Target: an exonuclease from Alphaproteobacteria, possibly a single domain of it: MRAKYIDRLAGEILTGEPDPDSFSTAHMERGKEMEAEARAWYAMTYAPVEQVGFIRLGRAGASPDSLVGDAGGLEIKTAMPTVHLPRLRKGELPNEHRAQVQGNLWISGRQWWDFMSYWPGLPPLVIRVPRDEAYIAKLAAAVDAFNEELDAAVDAIRTFQDFRRAAA

Starting nanobody, numbered sequentially along the chain: QVQLQESGGGLVQSGGSLRLSCAASRNISSSNIMGWYRQAPGNQRELVASIFSGGRTYYVDSVKGRFTISRDIAENTVYLQMNSLNPEDTAVYYCKGVWSSFITTEAYWGKGTQVTVSS

Predicted structure:
């Protein structure tokens, strides 16, 4: 895994600094290809999937990877072998993705979400995660609190601008 | 709609070889994955081998070194070369392919071809 990072750095050194557009485009294309491969593997093994854009529920939103049928969704994480292989051994939803998965469930209103860890040439990990209503309630409360803080900050700026305008 | 038609199955003695073919009604160069599954009596259908759009292949452990998946874009056909067959390879073999539309990624099955390996 560290050899792959070294190879990328060597390529940048030997060719000079990459064109931001060239580098961004190549990086985006590799990411798109790997994710598309994972999605195809999922469809081959489990069920058809439908890609979606941003989904809103009030002032909250999510950008899920895909929807699955009427009741579920799919989140794909491409992960280098140093991350993917431990996930395979543990066989559980990684803690760092719990909020994203439960957030997708909350915002979409769906009943389950498959989490997929993927790296080409290794067995994929697919974990079906049900709604955790207690956790979702905590997420919703945290979003409400954040929006209240944002509203207060916006109001403070408007009040300062109004005071400045009146003094002028 | 995608139609997949398998051929090349039959009866073969242990140690023998067969080559299965899967003709597709949709251009296989645009498929995300093509693959072969098999189902023995009383068992669930299981993946045997797959070939990704970029040419990378995958094999289950029980067939590694004995089976080879390949494709011929010009003939629009996917192949499974099966060597060193044994009675445990007896099953109905199914072709499966995955294609994407703009937003949907979905798989299609063939109707299957019987492979029987006698002792």
């Amino acid at each position: 895994m560290r050899a792959k990072y070294i190879d990328r750095l060597a390529g940048e050194i030997l060719t000079g600094e990459p064109d931001p557009d060239s580098f961004s485009t190549a990086h985006m294309e590799r990411g798109k290809e790997m994710e598309a491969e994972a999605r195809a593997w999922y469809a081959m093994t489990y069920a058809p999937v439908e890609q979606v854009g941003f989904i809103r529920l009030g002032r909250a939103g999510a950008s899920p990877d895909s929807l699955v049928g009427d009741a579920g969704g799919l989140e794909i994480k491409t992960a280098m072998p140093t991350v993917h292989l431990p996930r395979l051994r543990k066989g559980e939803l990684p803690n760092e993705h719990r909020a994203q998965v439960q957030g997708n469930l909350w915002i979409s209103g769906r009943q389950w979400w498959d989490f997929m860890s993927y790296w080409p040439g290794l067995p994929p990990l697919v974990i079906r995660v049900p709604r955790d209503e207690a956790y979702i309630a905590k997420l919703a409360a945290a979003v409400d609190a954040f929006n209240e803080e944002l509203d207060a900050a916006v109001d403070a700026i408007r009040t300062f601008q109004d005071f400045r305008r009146a003094a002028a | 709609q995608v139609q997949l038609q398998e051929s090349g199955g039959g009866l073969v003695q242990s140690g023998g070889s067969l080559r299965l073919s899967c003709a597709a009604s949709r251009n296989i160069s645009s498929s995300n994955i093509m693959g072969w599954y098999r189902q023995a009596p009383g068992n669930q259908r299981e993946l045997v081998a797959s070939i990704f759009s970029g040419g990378r292949t995958y094999y289950v452990d029980s067939v590694k070194g004995r089976f080879t998946i390949s494709r011929d874009i010009a003939e629009n056909t996917v192949y499974l070369q099966m060597n060193s067959l044994n009675p445990e390879d007896t099953a109905v073999y199914y072709c499966k392919g995955v294609w994407s539309s703009f937003i949907t990624t979905e798989a299609y099955w063939g109707k299957g071809t019987q492979v029987t390996v006698s002792s």

All structures and outcomes here are computed predictions of the interface, and none has been tested by experiment.

## Trial 1: positions 58 and 98

What happens if the nanobody changes Tyr58 to Gly in CDR2 and Val98 to Thr in CDR3?

Prediction: The pair is predicted to destabilize the complex greatly, leaving no reliable binding arrangement. Tyr58 rests against Trp41 of a target helix, and Val98 against Ala40 and Met44. Glycine removes an aromatic ring and threonine puts a hydroxyl beside nonpolar groups, so either could be responsible. The starting sequence remains the working design.

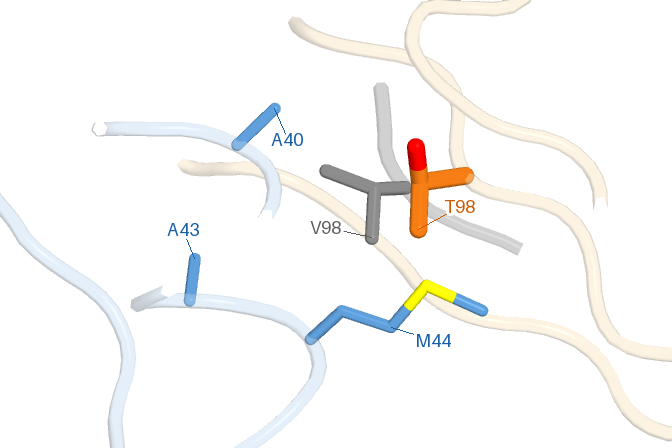
Val98 to Thr near target Ala40, Ala43 and Met44, with the old side chain gray, the new one orange and target residues blue. Only one of the repeated predictions is pictured each time, with dashes for its possible hydrogen bonds; a bond that most other predictions lack is treated as absent in the text.

## Trial 2: position 32

How does Asn32 to Leu in CDR1 affect the complex?

Prediction: It is expected to stabilize the complex and enters the working design. Asn32 lies against target Ala40, which Leu32 only grazes. Elsewhere, the nanobody's Arg56 gains contact with target Glu37 and Thr104 with Glu50, Val98 shifts from Ala40 to Ala43, and Glu106 leaves Pro48. Leucine may suit the nonpolar surroundings better than an amide, but its own contact does not explain the gain.

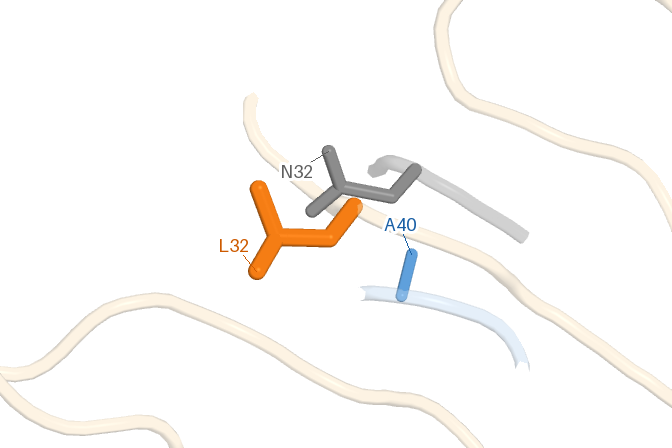
Asn32 to Leu beside target Ala40.

## Trial 3: position 33

What follows from Ile33 to Phe in CDR1?

Prediction: Severe destabilization is predicted, with no dependable placement of the nanobody, so Ile33 stays. It nestles among target Ala40, Trp41 and Met44. Phenylalanine is also hydrophobic, but its broad, rigid ring probably does not fit that space.

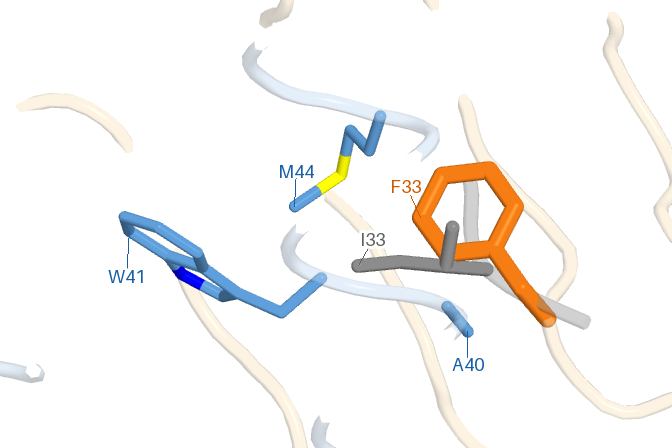
Ile33 to Phe with target Ala40, Trp41 and Met44.

## Trial 4: positions 103 and 105

What about Ile103 to Arg together with Thr105 to Pro, both in CDR3?

Prediction: These substitutions are predicted to destabilize the complex sharply and are dropped. In the working design, Ile103 and Thr105 form backbone hydrogen bonds with Gln51 and Val49 of a target strand, and their side chains meet Glu50 and Ala43. The variant finds no trustworthy position on the target. Proline lacks a backbone NH and restricts the chain's shape, making it the likelier cause, though this trial cannot separate the two.

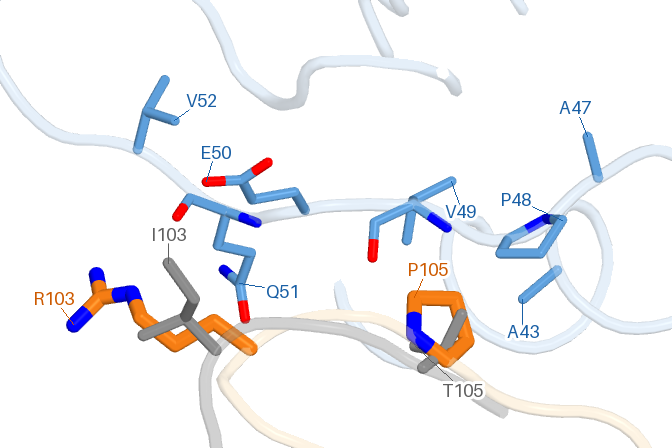
Thr105 to Pro and Ile103 to Arg, laid onto the earlier design's pose, with target Ala43 and Ala47 through Val52.

## Trial 5: positions 32 and 52

How does the design fare with Leu32 to Asn in CDR1 and Phe52 to Leu in CDR2?

Prediction: The modelled complex is strongly destabilized, with no credible arrangement, and neither substitution is kept. Leu32 only skims target Ala40, whereas Phe52 lies against Glu37 and Trp41. The starting design docks with Asn32, so suspicion falls on Leu52, which may be a poor replacement for a flat ring next to tryptophan.

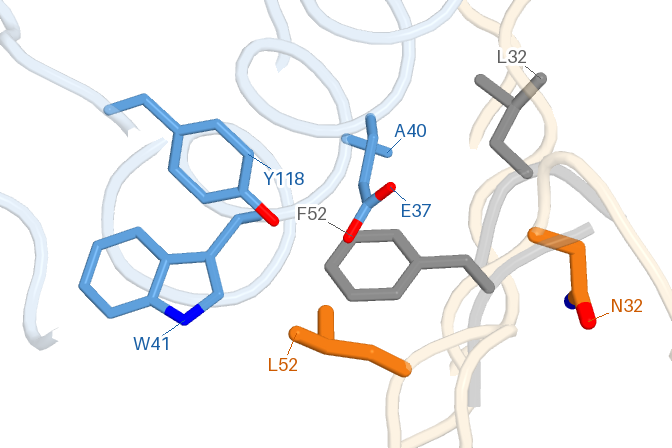
Phe52 to Leu and Leu32 to Asn with target Glu37, Ala40, Trp41 and Tyr118.

## Trial 6: position 105

What does Thr105 to Ile in CDR3 do?

Prediction: Computed stability is about the same, and Thr105 stays. Isoleucine gives up threonine's contact with target Ala43 and an additional hydrogen bond to Val49, but lies against Arg39, Val49 and Gln51. The backbone pairing with Val49 survives, which suggests that it matters more than the hydroxyl.

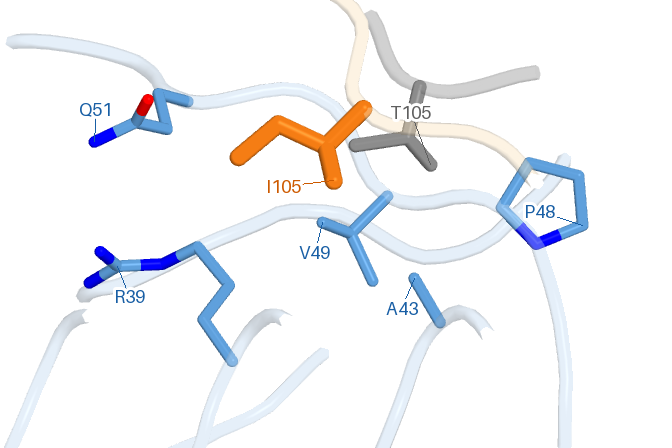
Thr105 to Ile with target Arg39, Ala43, Pro48, Val49 and Gln51.

## Trial 7: positions 102 and 103

What comes of Phe102 to Arg combined with Ile103 to Arg in CDR3?

Prediction: Together they are predicted to stabilize the complex, and both join the working design. Position 102 makes no lasting target contact before or after. Arg103 keeps the backbone hydrogen bond with target Gln51, while the side-chain contact moves from Glu50 to Gln51. Positive charge near Glu50 or removal of an exposed phenyl ring might help, but no salt bridge appears and neither substitution can be credited alone. The result does strengthen the case against proline in trial 4.

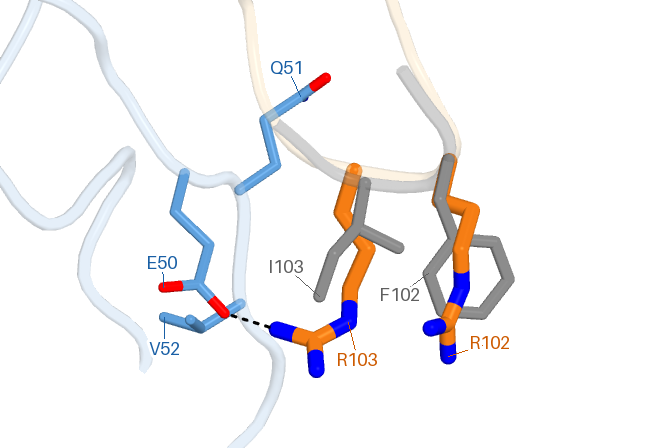
Ile103 to Arg and Phe102 to Arg with target Glu50, Gln51 and Val52.

## Trial 8: position 52

What is the effect of Phe52 to Tyr in CDR2?

Prediction: No real change in stability is expected, so Phe52 remains. Tyrosine still meets target Glu37 and Trp41, though it loses the contact with Ala40 that Phe52 now makes. The nanobody's Thr104 gains a hydrogen bond to the target's Val49 backbone, while Tyr37 loses one to Met44. Either aromatic ring appears to serve.

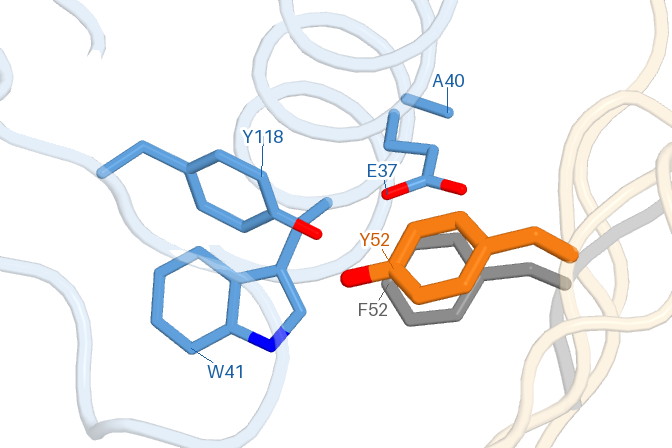
Phe52 to Tyr with target Glu37, Ala40, Trp41 and Tyr118.

## Trial 9: position 50

How does the complex respond to Ser50 to Arg in CDR2?

Prediction: The substitution is predicted to stabilize it and is carried forward. Serine hardly reaches target Trp41 and Met44, whereas arginine lies against both. Its long chain probably fills spare room, and its positive charge may favor the tryptophan ring. The nanobody's Leu32 and Val98 also settle against target Ala40, and Thr105 against Arg39. In exchange, Leu47 leaves Trp41, Phe52 leaves Ala40, and Tyr37 loses its hydrogen bond to Met44.

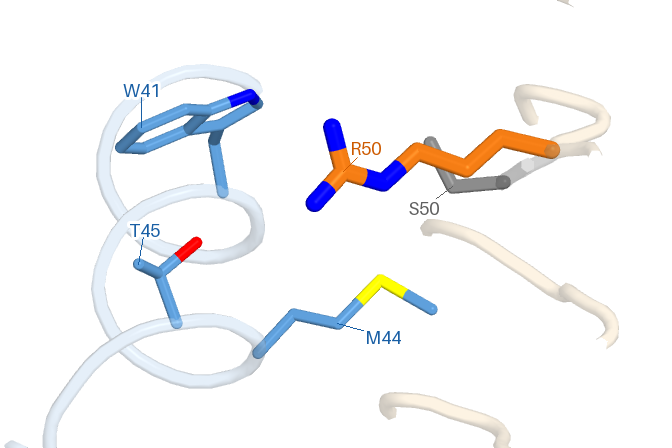
Ser50 to Arg with target Trp41, Met44 and Thr45.

## Trial 10: position 96

What happens with Lys96 to Arg at the base of CDR3?

Prediction: Modelled stability holds level, and Lys96 is retained. Both residues lie along target Met44 and hydrogen-bond to its backbone, so either long, positive side chain seems able to do the job. A new contact between the nanobody's Ala107 and Met44 brings no evident benefit.

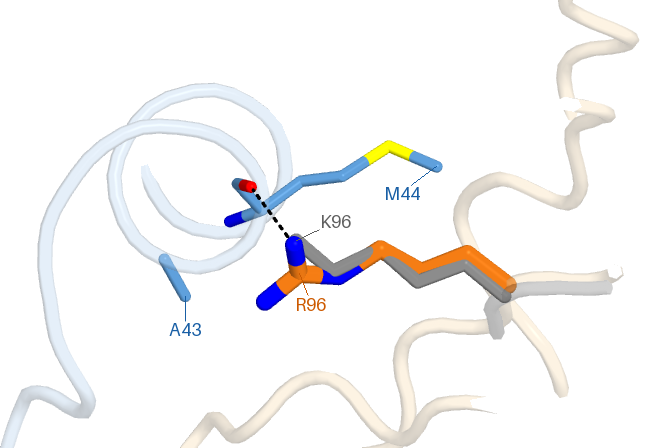
Lys96 to Arg with target Ala43 and Met44.

## Trial 11: position 98

What does Val98 to Ile in CDR3 mean for the interface?

Prediction: It is predicted to destabilize the complex, so valine stays. Val98 touches target Ala40 and Met44, while Ile98 touches Ala43 and Met44. The nanobody's Leu32 loses Ala40, Ile33 loses Trp41 and Thr105 loses Arg39, although Arg56, Tyr58 and Thr105 gain other contacts. The extra carbon may nudge CDR1 away from the target helix.

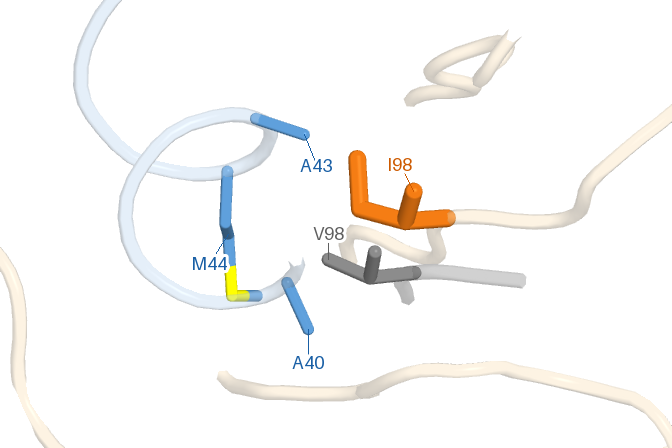
Val98 to Ile with target Ala40, Ala43 and Met44.

## Trial 12: position 107

And what of Ala107 to Val in CDR3?

Prediction: A large destabilization is computed, and Ala107 is kept. Alanine brushes target Ala43 and Met44, and valine brushes Ala43 and Pro48, which hardly explains so large an effect. As in trial 11, however, the nanobody's Leu32, Ile33 and Val98 lose helix contacts despite gains elsewhere. The branched side chain may shift how the nanobody sits.

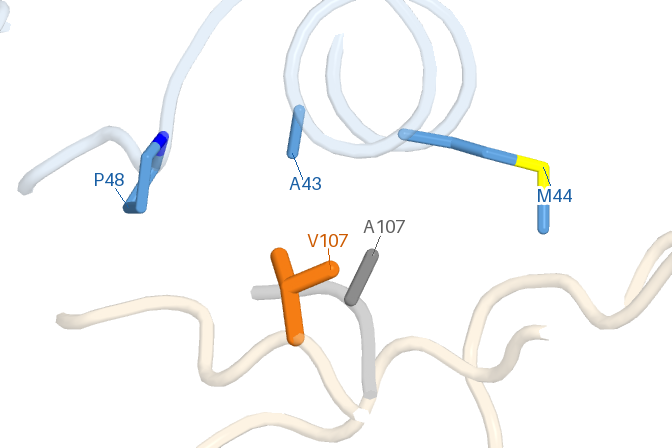
Ala107 to Val with target Ala43, Met44 and Pro48.

## Trial 13: position 103

How does Arg103 to Asn in CDR3 compare?

Prediction: The complex is expected to be about as stable as before, and Arg103 stays. Asparagine preserves both the backbone hydrogen bond and the side-chain contact with target Gln51. A positive charge here therefore seems unnecessary.

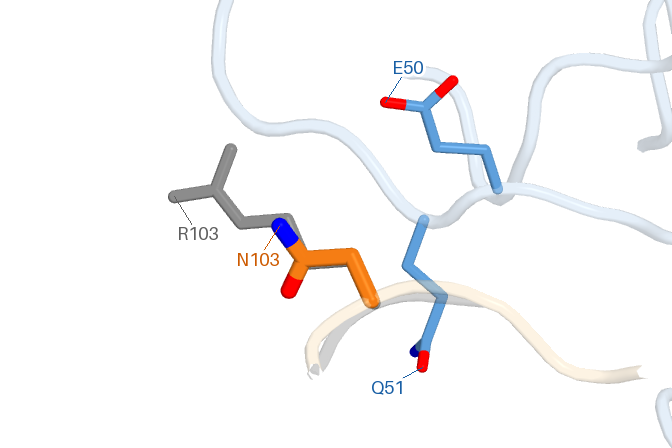
Arg103 to Asn with target Glu50 and Gln51.

## Trial 14: position 104

What results from Thr104 to Asn in CDR3?

Prediction: Predicted stability is essentially unchanged, so Thr104 remains. Both small polar side chains only graze target Val49 and Glu50, leaving little to gain or lose.

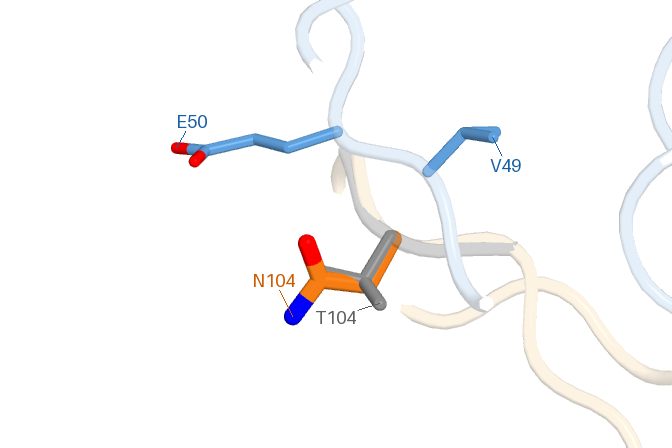
Thr104 to Asn with target Val49 and Glu50.

## Trial 15: positions 54 and 104

What if Gly54 to Ser in CDR2 accompanies Thr104 to Ile in CDR3?

Prediction: The pair is predicted neither to stabilize nor to destabilize the complex appreciably, and is not adopted. Position 54 has no persistent target contact with either residue. Ile104 lies more fully against target Glu50 than threonine does, but a nonpolar contact with this charged residue may be worth little.

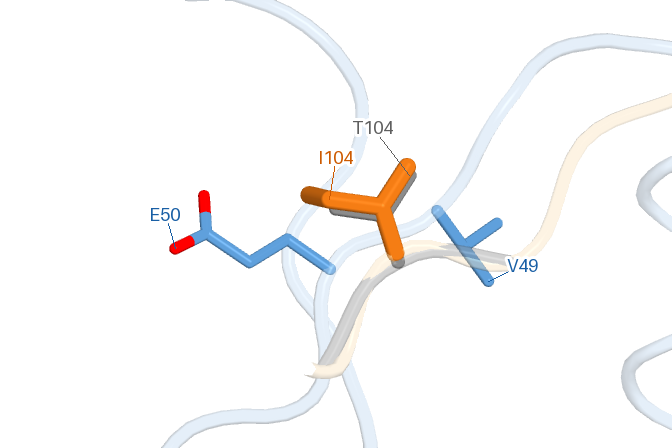
Thr104 to Ile with target Val49 and Glu50.

## Trial 16: position 103

What difference does Arg103 to Thr in CDR3 make?

Prediction: It makes little difference to computed stability, and the working design stands. Threonine keeps arginine's interactions with target Gln51 and adds a hydrogen bond to Glu50. That bond may merely replace one with water.

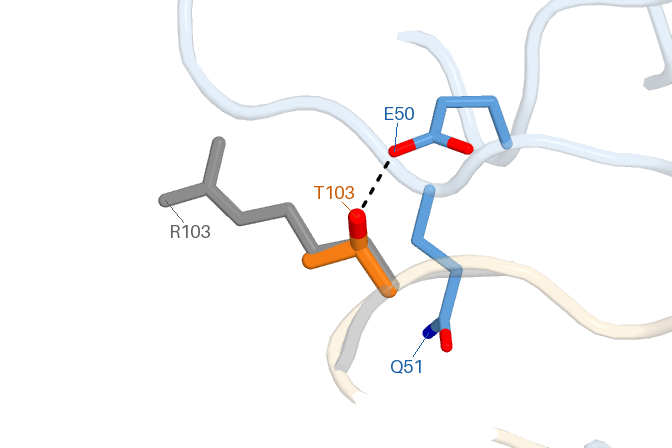
Arg103 to Thr with target Glu50 and Gln51.

## Trial 17: position 103

How does Arg103 to Leu in CDR3 turn out?

Prediction: Stability is modelled as much the same, and Arg103 is retained. Leucine also lies against target Gln51 and keeps the backbone hydrogen bond. Since charged, polar and nonpolar residues all fare alike, this position probably works mainly through its backbone. That hints, without proof, that position 102 contributed to the gain in trial 7.

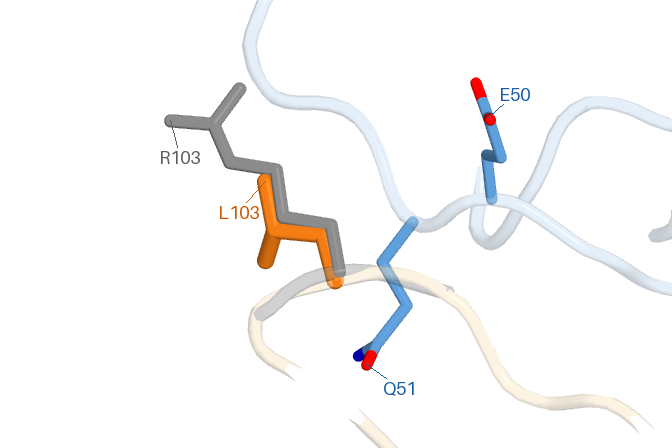
Arg103 to Leu with target Glu50 and Gln51.

## The resulting design

The best design is that of trial 9, carrying Asn32 to Leu, Ser50 to Arg, Phe102 to Arg and Ile103 to Arg. Its interface is modelled with confidence, and its complex is predicted to be far more stable than the starting one.

Final nanobody: QVQLQESGGGLVQSGGSLRLSCAASRNISSSLIMGWYRQAPGNQRELVARIFSGGRTYYVDSVKGRFTISRDIAENTVYLQMNSLNPEDTAVYYCKGVWSSRRTTEAYWGKGTQVTVSS

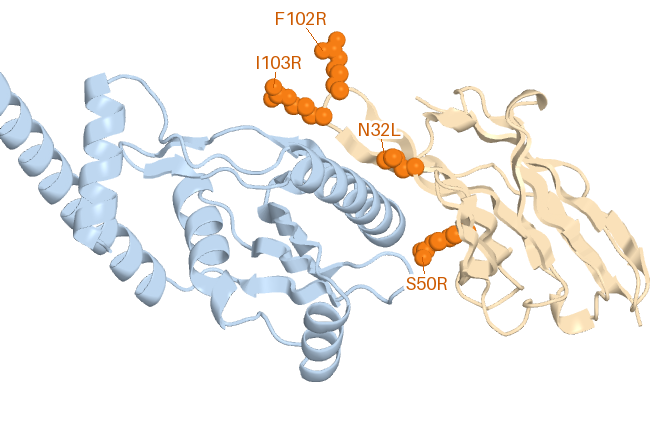
The whole final complex, with the target pale blue, the nanobody pale orange and the side chains that differ from the start as orange spheres.

## What this target wants from a binder

The predictions favor close-fitting cover of the target helix at Ala40, Trp41 and Met44. On the nanobody, that means Leu32, Ile33 and Val98 for compact nonpolar contact, Tyr37 against Met44, and the long Arg50 reaching Trp41 and Met44. They also favor an aromatic ring at 52 and lysine or arginine at 96 to bond with the Met44 backbone. Arg56 forms a salt bridge with target Glu37, though no substitution tests its value.

Along the target strand, the predictions favor backbone pairing of nanobody positions 103 and 105 with Gln51 and Val49. Side chains vary fairly freely at 103 and 104, threonine or isoleucine serves at 105, and Arg102 is supported only as part of a pair.

The clearest thing to avoid is extra bulk at nanobody positions 33, 98 and 107. Proline at 105, leucine at 52, and Gly58 with Thr98 are also disfavored, though each is seen only in a double substitution.